# Shaping a nanobody against a C10-like protein from Styela clava

Near the end of the C10-like protein from the sea squirt Styela clava, a helix presents a tyrosine, with a broad ring that can bury against a partner and a hydroxyl that can hydrogen bond. The surrounding surface mixes oily and charged side chains. Our binder is a 118-residue nanobody.

Target sequence: MTSAVPLQEIKNILLEIIHELGREDNAIVLNQFTDRRDNDAVALAQNVFPFIAKIEQDVIGRHGFTPNERGLLEFVHCVRFYEDQNEEIARMHSRIRSYYLPPMKF

Starting nanobody: QVQLQESGGGLVQPGGSLRLSCIASGRTFSTYLVGWFRQVPGKERTFVSGIRTSDGSTYYVNSVKGRFTISRDRAKNTVYLQMNSLKPEDTAVYYCAAFDRDPPLFYWGQGTQVTVSS

That tyrosine is the target's Y100. Numbering runs sequentially along each chain, with no antibody scheme. All the structures and binding outcomes here come from prediction, and none has been measured.

Each trial makes one or more replacements in the template, meaning the best design so far. The first template is the starting nanobody, which has no reliably modelled position on the target.

## Trial 1: S30I, Y32F and L33I

These replacements make the binder's CDR1 more oily, removing the hydroxyls of S30 and Y32 and rearranging the branch of L33. None of the old residues has a known contact. The variant is predicted to bind more weakly. It also lacks a dependable pose, so there are no contacts to explain the decline.

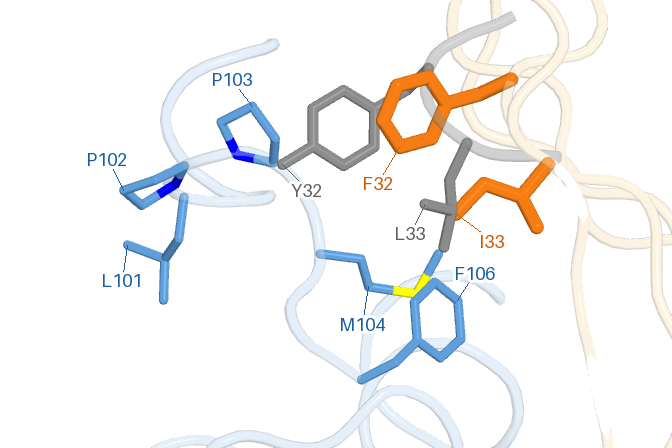
Y32F and L33I with target residues L101 to M104 and F106, with old side chains in gray, new ones in orange and the target's residues in blue. Here and below, any dashes link polar atoms that lie close in one sampled model; the text goes by what most predictions agree on, which may be fewer bonds.

## Trial 2: F29S, L33M and D102S

Serine takes the place of a ring in CDR1 and an acid in CDR3, while L33 becomes a flexible methionine. With the template unplaced, these residues have no assigned partners. The combination is expected to reduce affinity. No clear binding position emerges, and the three effects cannot be separated.

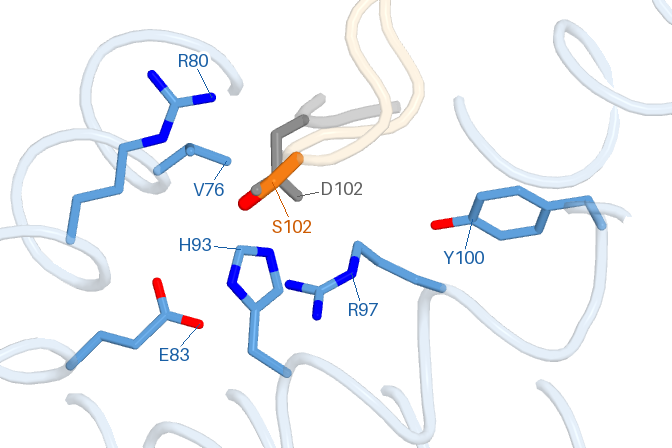
D102S with target residues V76, R80, E83, H93, R97 and Y100.

## Trial 3: R27N and L33Y

Here CDR1 gives up the positive charge of R27 and gains a ring at position 33, both sites without established contacts. Weaker binding is predicted. The nanobody remains unplaced, which leaves the reason open.

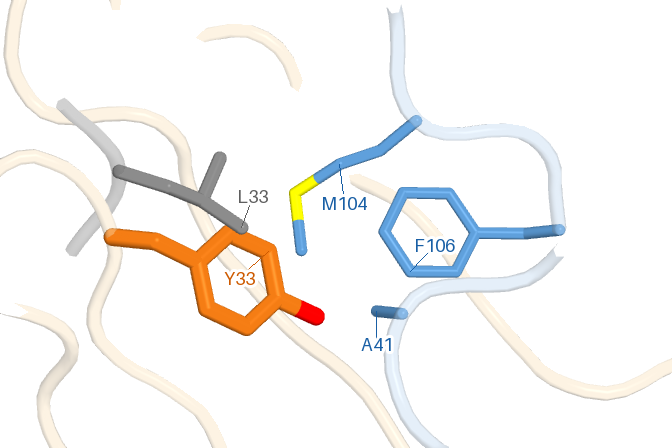
L33Y with target residues A41, M104 and F106.

## Trial 4: Y32G, R52Y and Y59I

This set removes the tyrosine from CDR1 and reworks CDR2, swapping an arginine for a ring and a ring for a branched chain. The old residues again have no defined partners. Together, the replacements are expected to reduce affinity, and the model offers no trustworthy interface to say why.

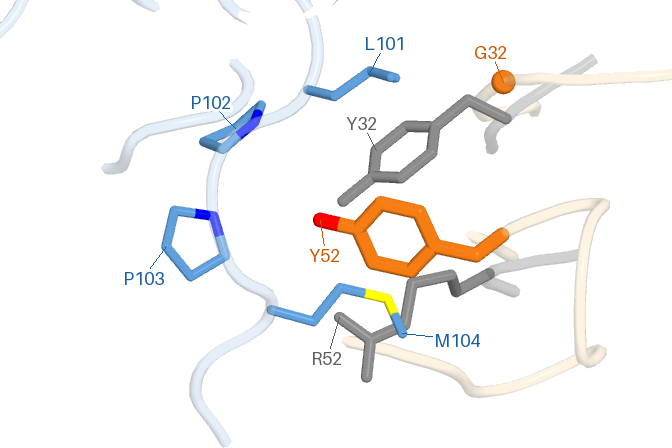
Y32G and R52Y with target residues L101, P102, P103 and M104.

## Trial 5: Y59N, D102E and L105K

Y59 in CDR2 and L105 in CDR3 become more polar, and the acid at 102 lengthens by one carbon. What the originals touch is unknown in this template. This design is predicted to bind more weakly. Its pose is still uncertain, so the contacts offer no explanation.

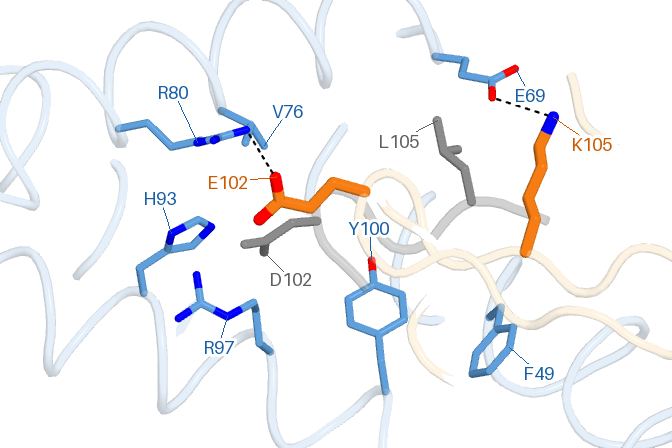
D102E and L105K with target residues F49, E69, R80, H93, R97 and Y100.

## Trial 6: R101S and P103I

In CDR3, a long cationic arginine shrinks to serine and a rigid proline becomes isoleucine. Neither has a known partner. The pair is expected to enhance affinity, and the variant becomes the template.

The nanobody now has a credible pose. Its I103 rests against the target's L72, L73 and V76 and makes a backbone hydrogen bond with Y100, while its S101 only grazes the target's R97, Y100 and L101. Isoleucine plausibly suits this oily patch and frees the backbone from proline's ring. Losing arginine may also ease repulsion near the target's R97. Either replacement could be responsible.

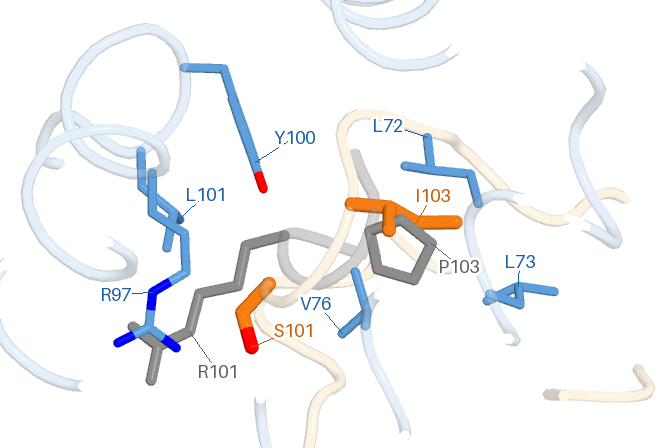
P103I and R101S with target residues L72, L73, V76, R97, Y100 and L101.

## Trial 7: P104A and L105I

Further along CDR3, the binder's P104 lies against the target's F49, I52, A53 and Y100, and L105 leans on E69. Changing them to alanine and isoleucine is expected to reduce affinity. The defined pose disappears. Either a looser backbone at 104 or branching close to the backbone at 105 could unsettle the loop, and this trial cannot distinguish them.

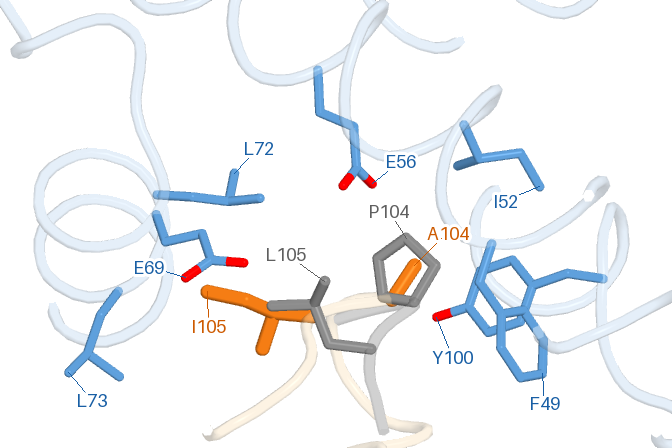
P104A and L105I with target residues F49, I52, E56, E69, L72, L73 and Y100.

## Trial 8: D102S and I103L

The binder's D102 forms salt bridges with the target's R80 and R97 and touches V76, while I103 covers L72, L73 and V76. Both make backbone hydrogen bonds with the target's Y100. With serine and leucine in their places, the nanobody is predicted to bind more weakly and can no longer be placed reliably. Serine cannot form salt bridges, which makes it the likelier cause, though the two changes are not tested separately.

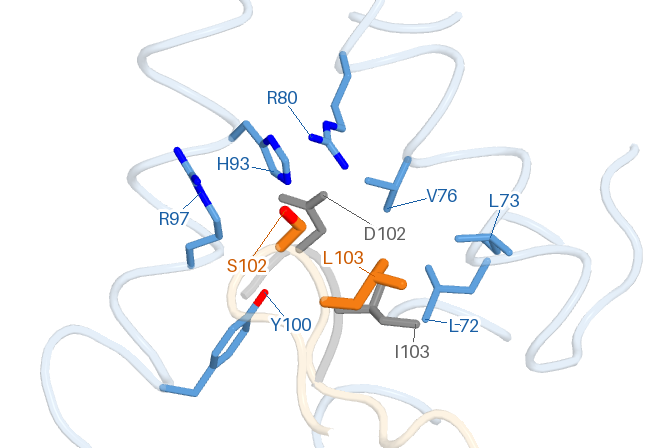
D102S and I103L with target residues L72, L73, V76, R80, H93, R97 and Y100.

## Trial 9: F99L

The ring of F99, in CDR3, sits against the target's F49, Y100 and L101. Replacing it with leucine is expected to leave affinity about the same, so the template stays. L99 meets the target's F49, L101 and P103, and the binder's D102 loses its salt bridge with R97. An oily side chain appears sufficient here, whether aromatic or not.

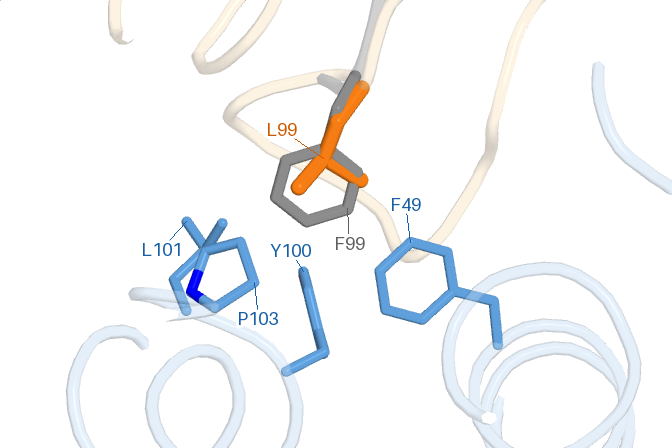
F99L with target residues F49, Y100, L101 and P103.

## Trial 10: F99L, D100G and I103L

Two leucine replacements return, joined by glycine at the binder's D100, which only brushes the target's L73 and Y100. In the template, F99 contacts the target's F49, Y100 and L101, and I103 contacts L72, L73 and V76. The variant is predicted to bind more tightly, and all three replacements carry forward.

L99 now lies on the target's A45 and F49, L103 keeps isoleucine's partners, and G100 makes little contact. The binder's S101 gains a backbone hydrogen bond with the target's Y100. D102 leaves V76 and gains packing and a backbone hydrogen bond with H93, while the binder's Q1 leaves L73. Since F99L alone is neutral, the gain probably depends on D100G, I103L or the combination. Glycine may let the loop settle more comfortably.

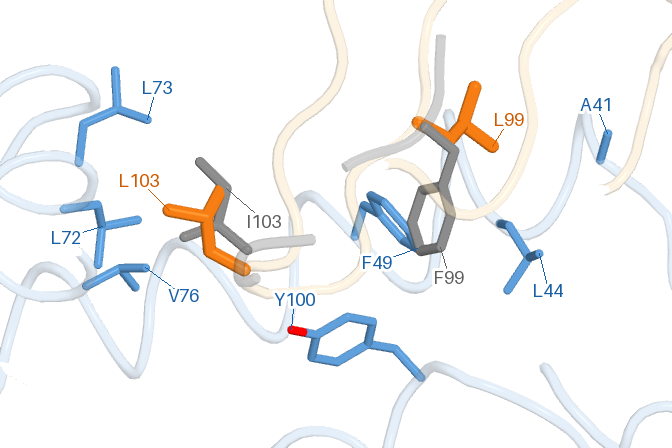
I103L and F99L with target residues A41, L44, F49, L72, L73, V76 and Y100.

## Trial 11: G100F

The binder's G100 skims the target's F49, Y100 and L101. Installing a phenylalanine there is expected to reduce affinity. The ring finds almost nothing to hold, although the binder's F29 reaches L73 and its L33 reaches the target's F106. Aspartate, glycine and phenylalanine all make scant contact at this position, suggesting that it matters more for loop shape than for packing.

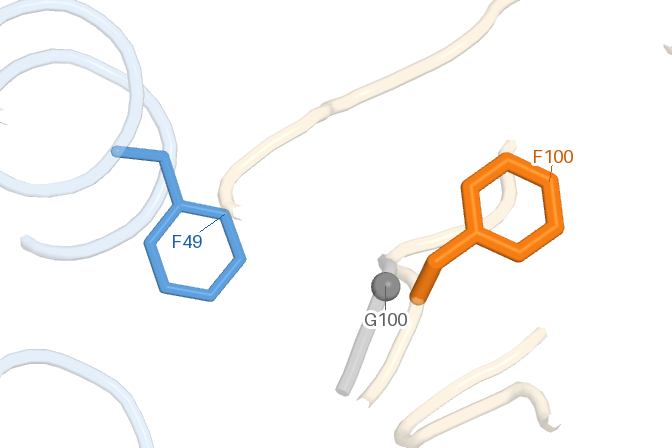
G100F with target residue F49.

## Trial 12: D102Q and L105H

The binder's D102 pairs with the target's R80 and R97, rests on H93, and makes backbone hydrogen bonds with H93 and Y100. L105 lies across E69, L72 and L73. With glutamine and histidine substituted, much weaker binding is predicted, and no stable pose remains. Glutamine lacks the charge to pair with arginine, and histidine is a more polar neighbor for the target's leucines. Both could contribute.

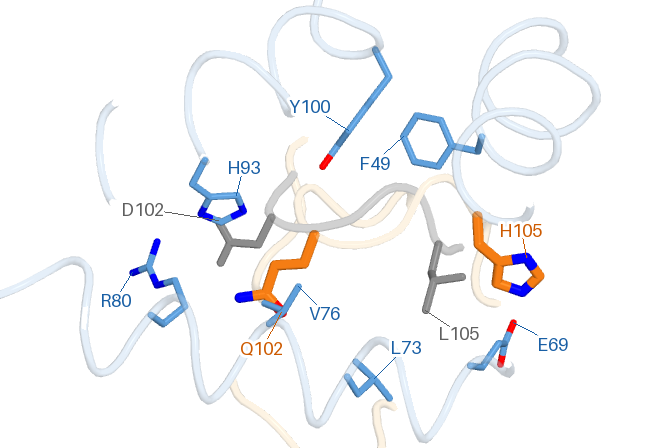
D102Q and L105H, laid onto the template's pose, with target residues F49, E69, L73, R80, H93 and Y100.

## Trial 13: L99Y, D102E and L105I

This trial adds a tyrosine where L99 meets the target's A45 and F49. It also lengthens the acid that pairs with R80 and R97, and moves the branch of the leucine on E69, L72 and L73. The set is expected to reduce affinity sharply, and the model loses its clear pose. Keeping the charge at 102 and the oiliness at 105 does not preserve the interface here. Exact shape may matter, or the tyrosine may be at fault.

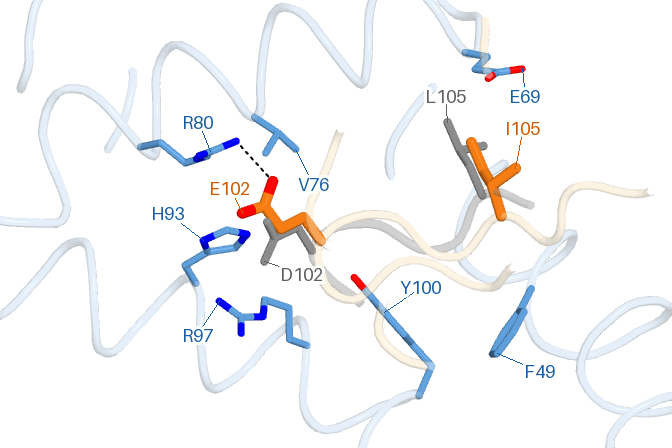
D102E and L105I with target residues F49, E69, V76, R80, H93, R97 and Y100.

## Trial 14: D102Y, F106W and Y107F

Tyrosine replaces the binder's D102, the partner of the target's R80 and R97. The binder's F106, on A45 and F49, grows to tryptophan, and Y107, against E69, loses its hydroxyl. The design is predicted to bind far more weakly, with no convincing placement. Lost salt bridges and crowding by larger rings are both plausible causes, but no single replacement can be blamed.

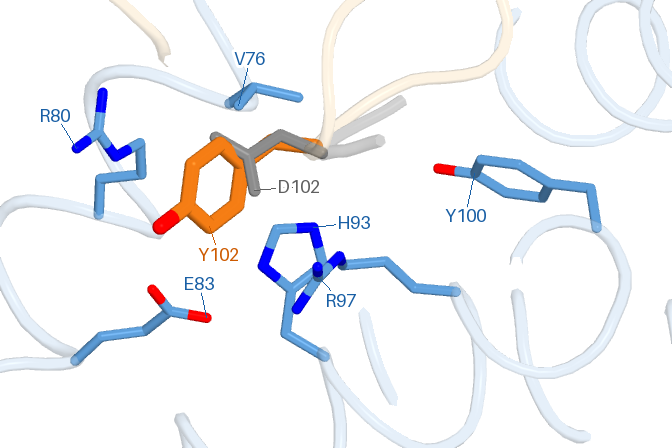
D102Y with target residues V76, R80, E83, H93, R97 and Y100.

## Trial 15: P104L

The binder's P104 nestles among the target's F49, I52, A53, E56 and Y100. A leucine here is expected to reduce affinity.

The pose shifts, and L104 keeps only the target's F49 and Y100. The binder's F29, F47 and Y59 pick up R80, A45 and A41, respectively. However, F37 leaves V42, L103 leaves L73, and D102 loses its backbone hydrogen bond with the target's Y100. Leucine may be too bulky for the space that proline occupies.

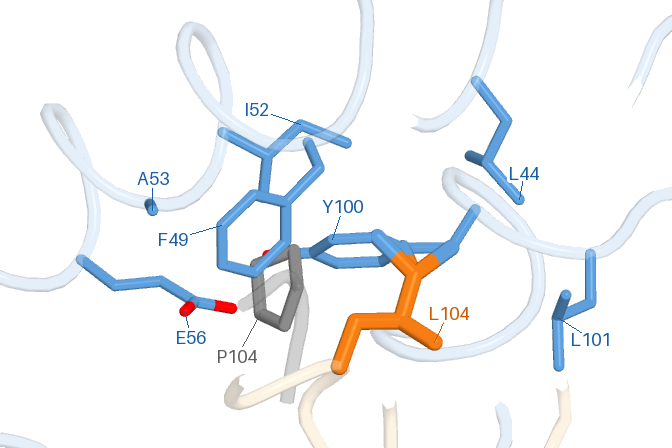
P104L with target residues L44, F49, I52, A53, E56, Y100 and L101.

## Trial 16: P104A

The same proline, surrounded by the target's F49, I52, A53, E56 and Y100, now becomes alanine. This variant is predicted to bind much more tightly and takes over as the template.

A104 touches the target's F49, I52 and Y100 and adds a backbone hydrogen bond with Y100. The pose shifts, bringing the binder's Q1 onto L73 and F29 onto H77 and R80. F37 leaves V42, Y59 leaves the target's F106, and D102 loses its backbone hydrogen bond with H93.

Alanine has the backbone NH that proline lacks. Leucine has one too, so small size probably lets alanine sit close enough to use it. The result also casts suspicion on L105I in trial 7, although that template was different.

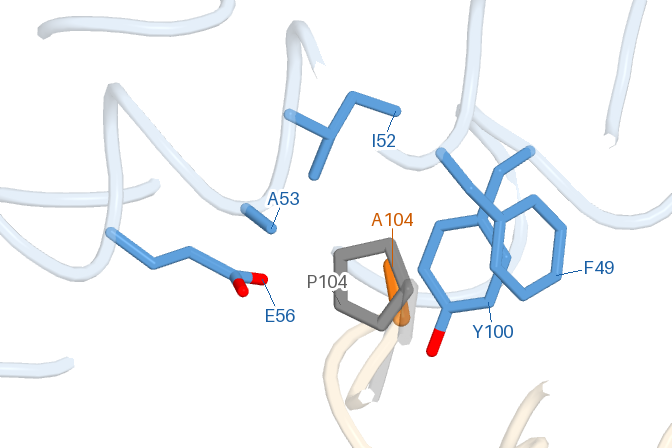
P104A with target residues F49, I52, A53, E56 and Y100.

## Trial 17: L105K

The binder's L105 spans the target's E69, L72 and L73, so a lysine puts positive charge beside an acid and two leucines. A large drop in affinity is expected, and the pose is no longer dependable. Any attraction to E69 apparently fails to repay the loss of leucine's oily fit. With the earlier isoleucine and histidine variants, this suggests that both shape and hydrophobicity count here.

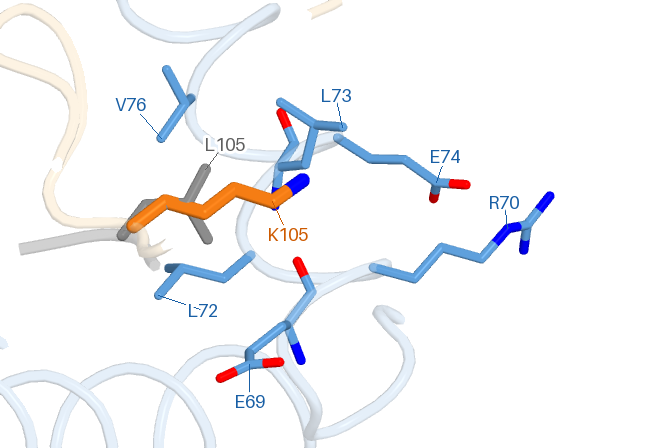
L105K, laid onto the template's pose, with target residues E69, R70, L72, L73, E74 and V76.

## Trial 18: Y107S

At the end of CDR3, Y107 leans on the target's L73. Shortening it to serine is expected to reduce affinity. S107 has no lasting contact with the target. The binder's Q1 also leaves L73 and F29 leaves H77 and R80, though the binder's F106 gains A53. The tyrosine ring probably both covers L73 and steadies this edge of the interface.

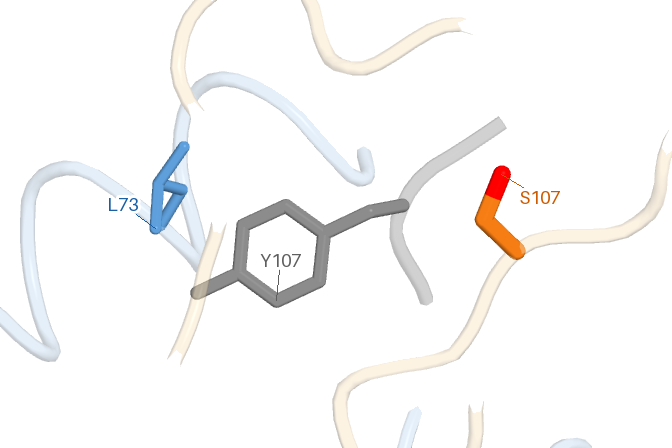
Y107S with target residue L73.

## What this target wants from a binder

The best design overall comes from trial 16 and carries F99L, D100G, R101S, P103L and P104A, all in CDR3. It has a confidently modelled interface and is predicted to bind far more tightly than the starting nanobody.

Final nanobody: QVQLQESGGGLVQPGGSLRLSCIASGRTFSTYLVGWFRQVPGKERTFVSGIRTSDGSTYYVNSVKGRFTISRDRAKNTVYLQMNSLKPEDTAVYYCAALGSDLALFYWGQGTQVTVSS

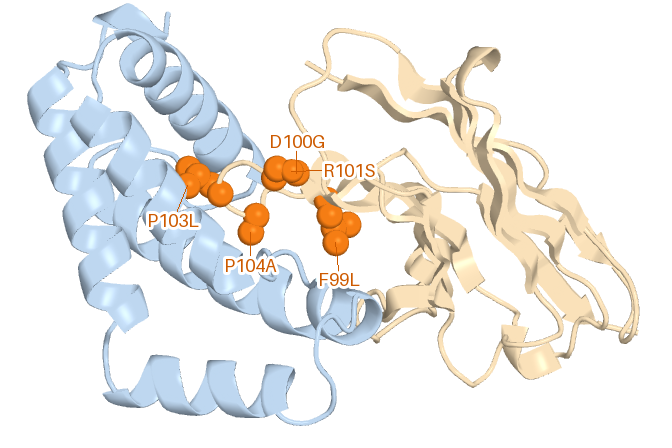
The final complex, with the target in pale blue, the binder in pale orange and side chains that differ from the start as orange spheres.

The predictions favor a CDR3 that lays its backbone along the target's Y100, with hydrogen bonds from the binder's S101, L103 and A104. Small residues suit this stretch: glycine at 100, serine at 101 and, most clearly, alanine at 104, against the target's F49 and I52.

Oily side chains fill the surrounding surface. The binder's L103 reaches the target's L72, F75, V76 and I96, L105 covers L72 and L73, and Y107 adds a ring on L73. Its L99 and F106 both meet the target's F49. Outside CDR3, the binder's F29, Y32, F37, F47 and Y59 supply further aromatic packing.

The favored charge is an aspartate at 102, facing the target's R80 and R97. Every variant replacing it is predicted to bind more weakly, though each also carries other replacements. The single replacements give firmer guidance on what the predictions disfavor in the binder: a large ring at 100, leucine or proline in place of alanine at 104, lysine at 105, and serine in place of the ring at 107.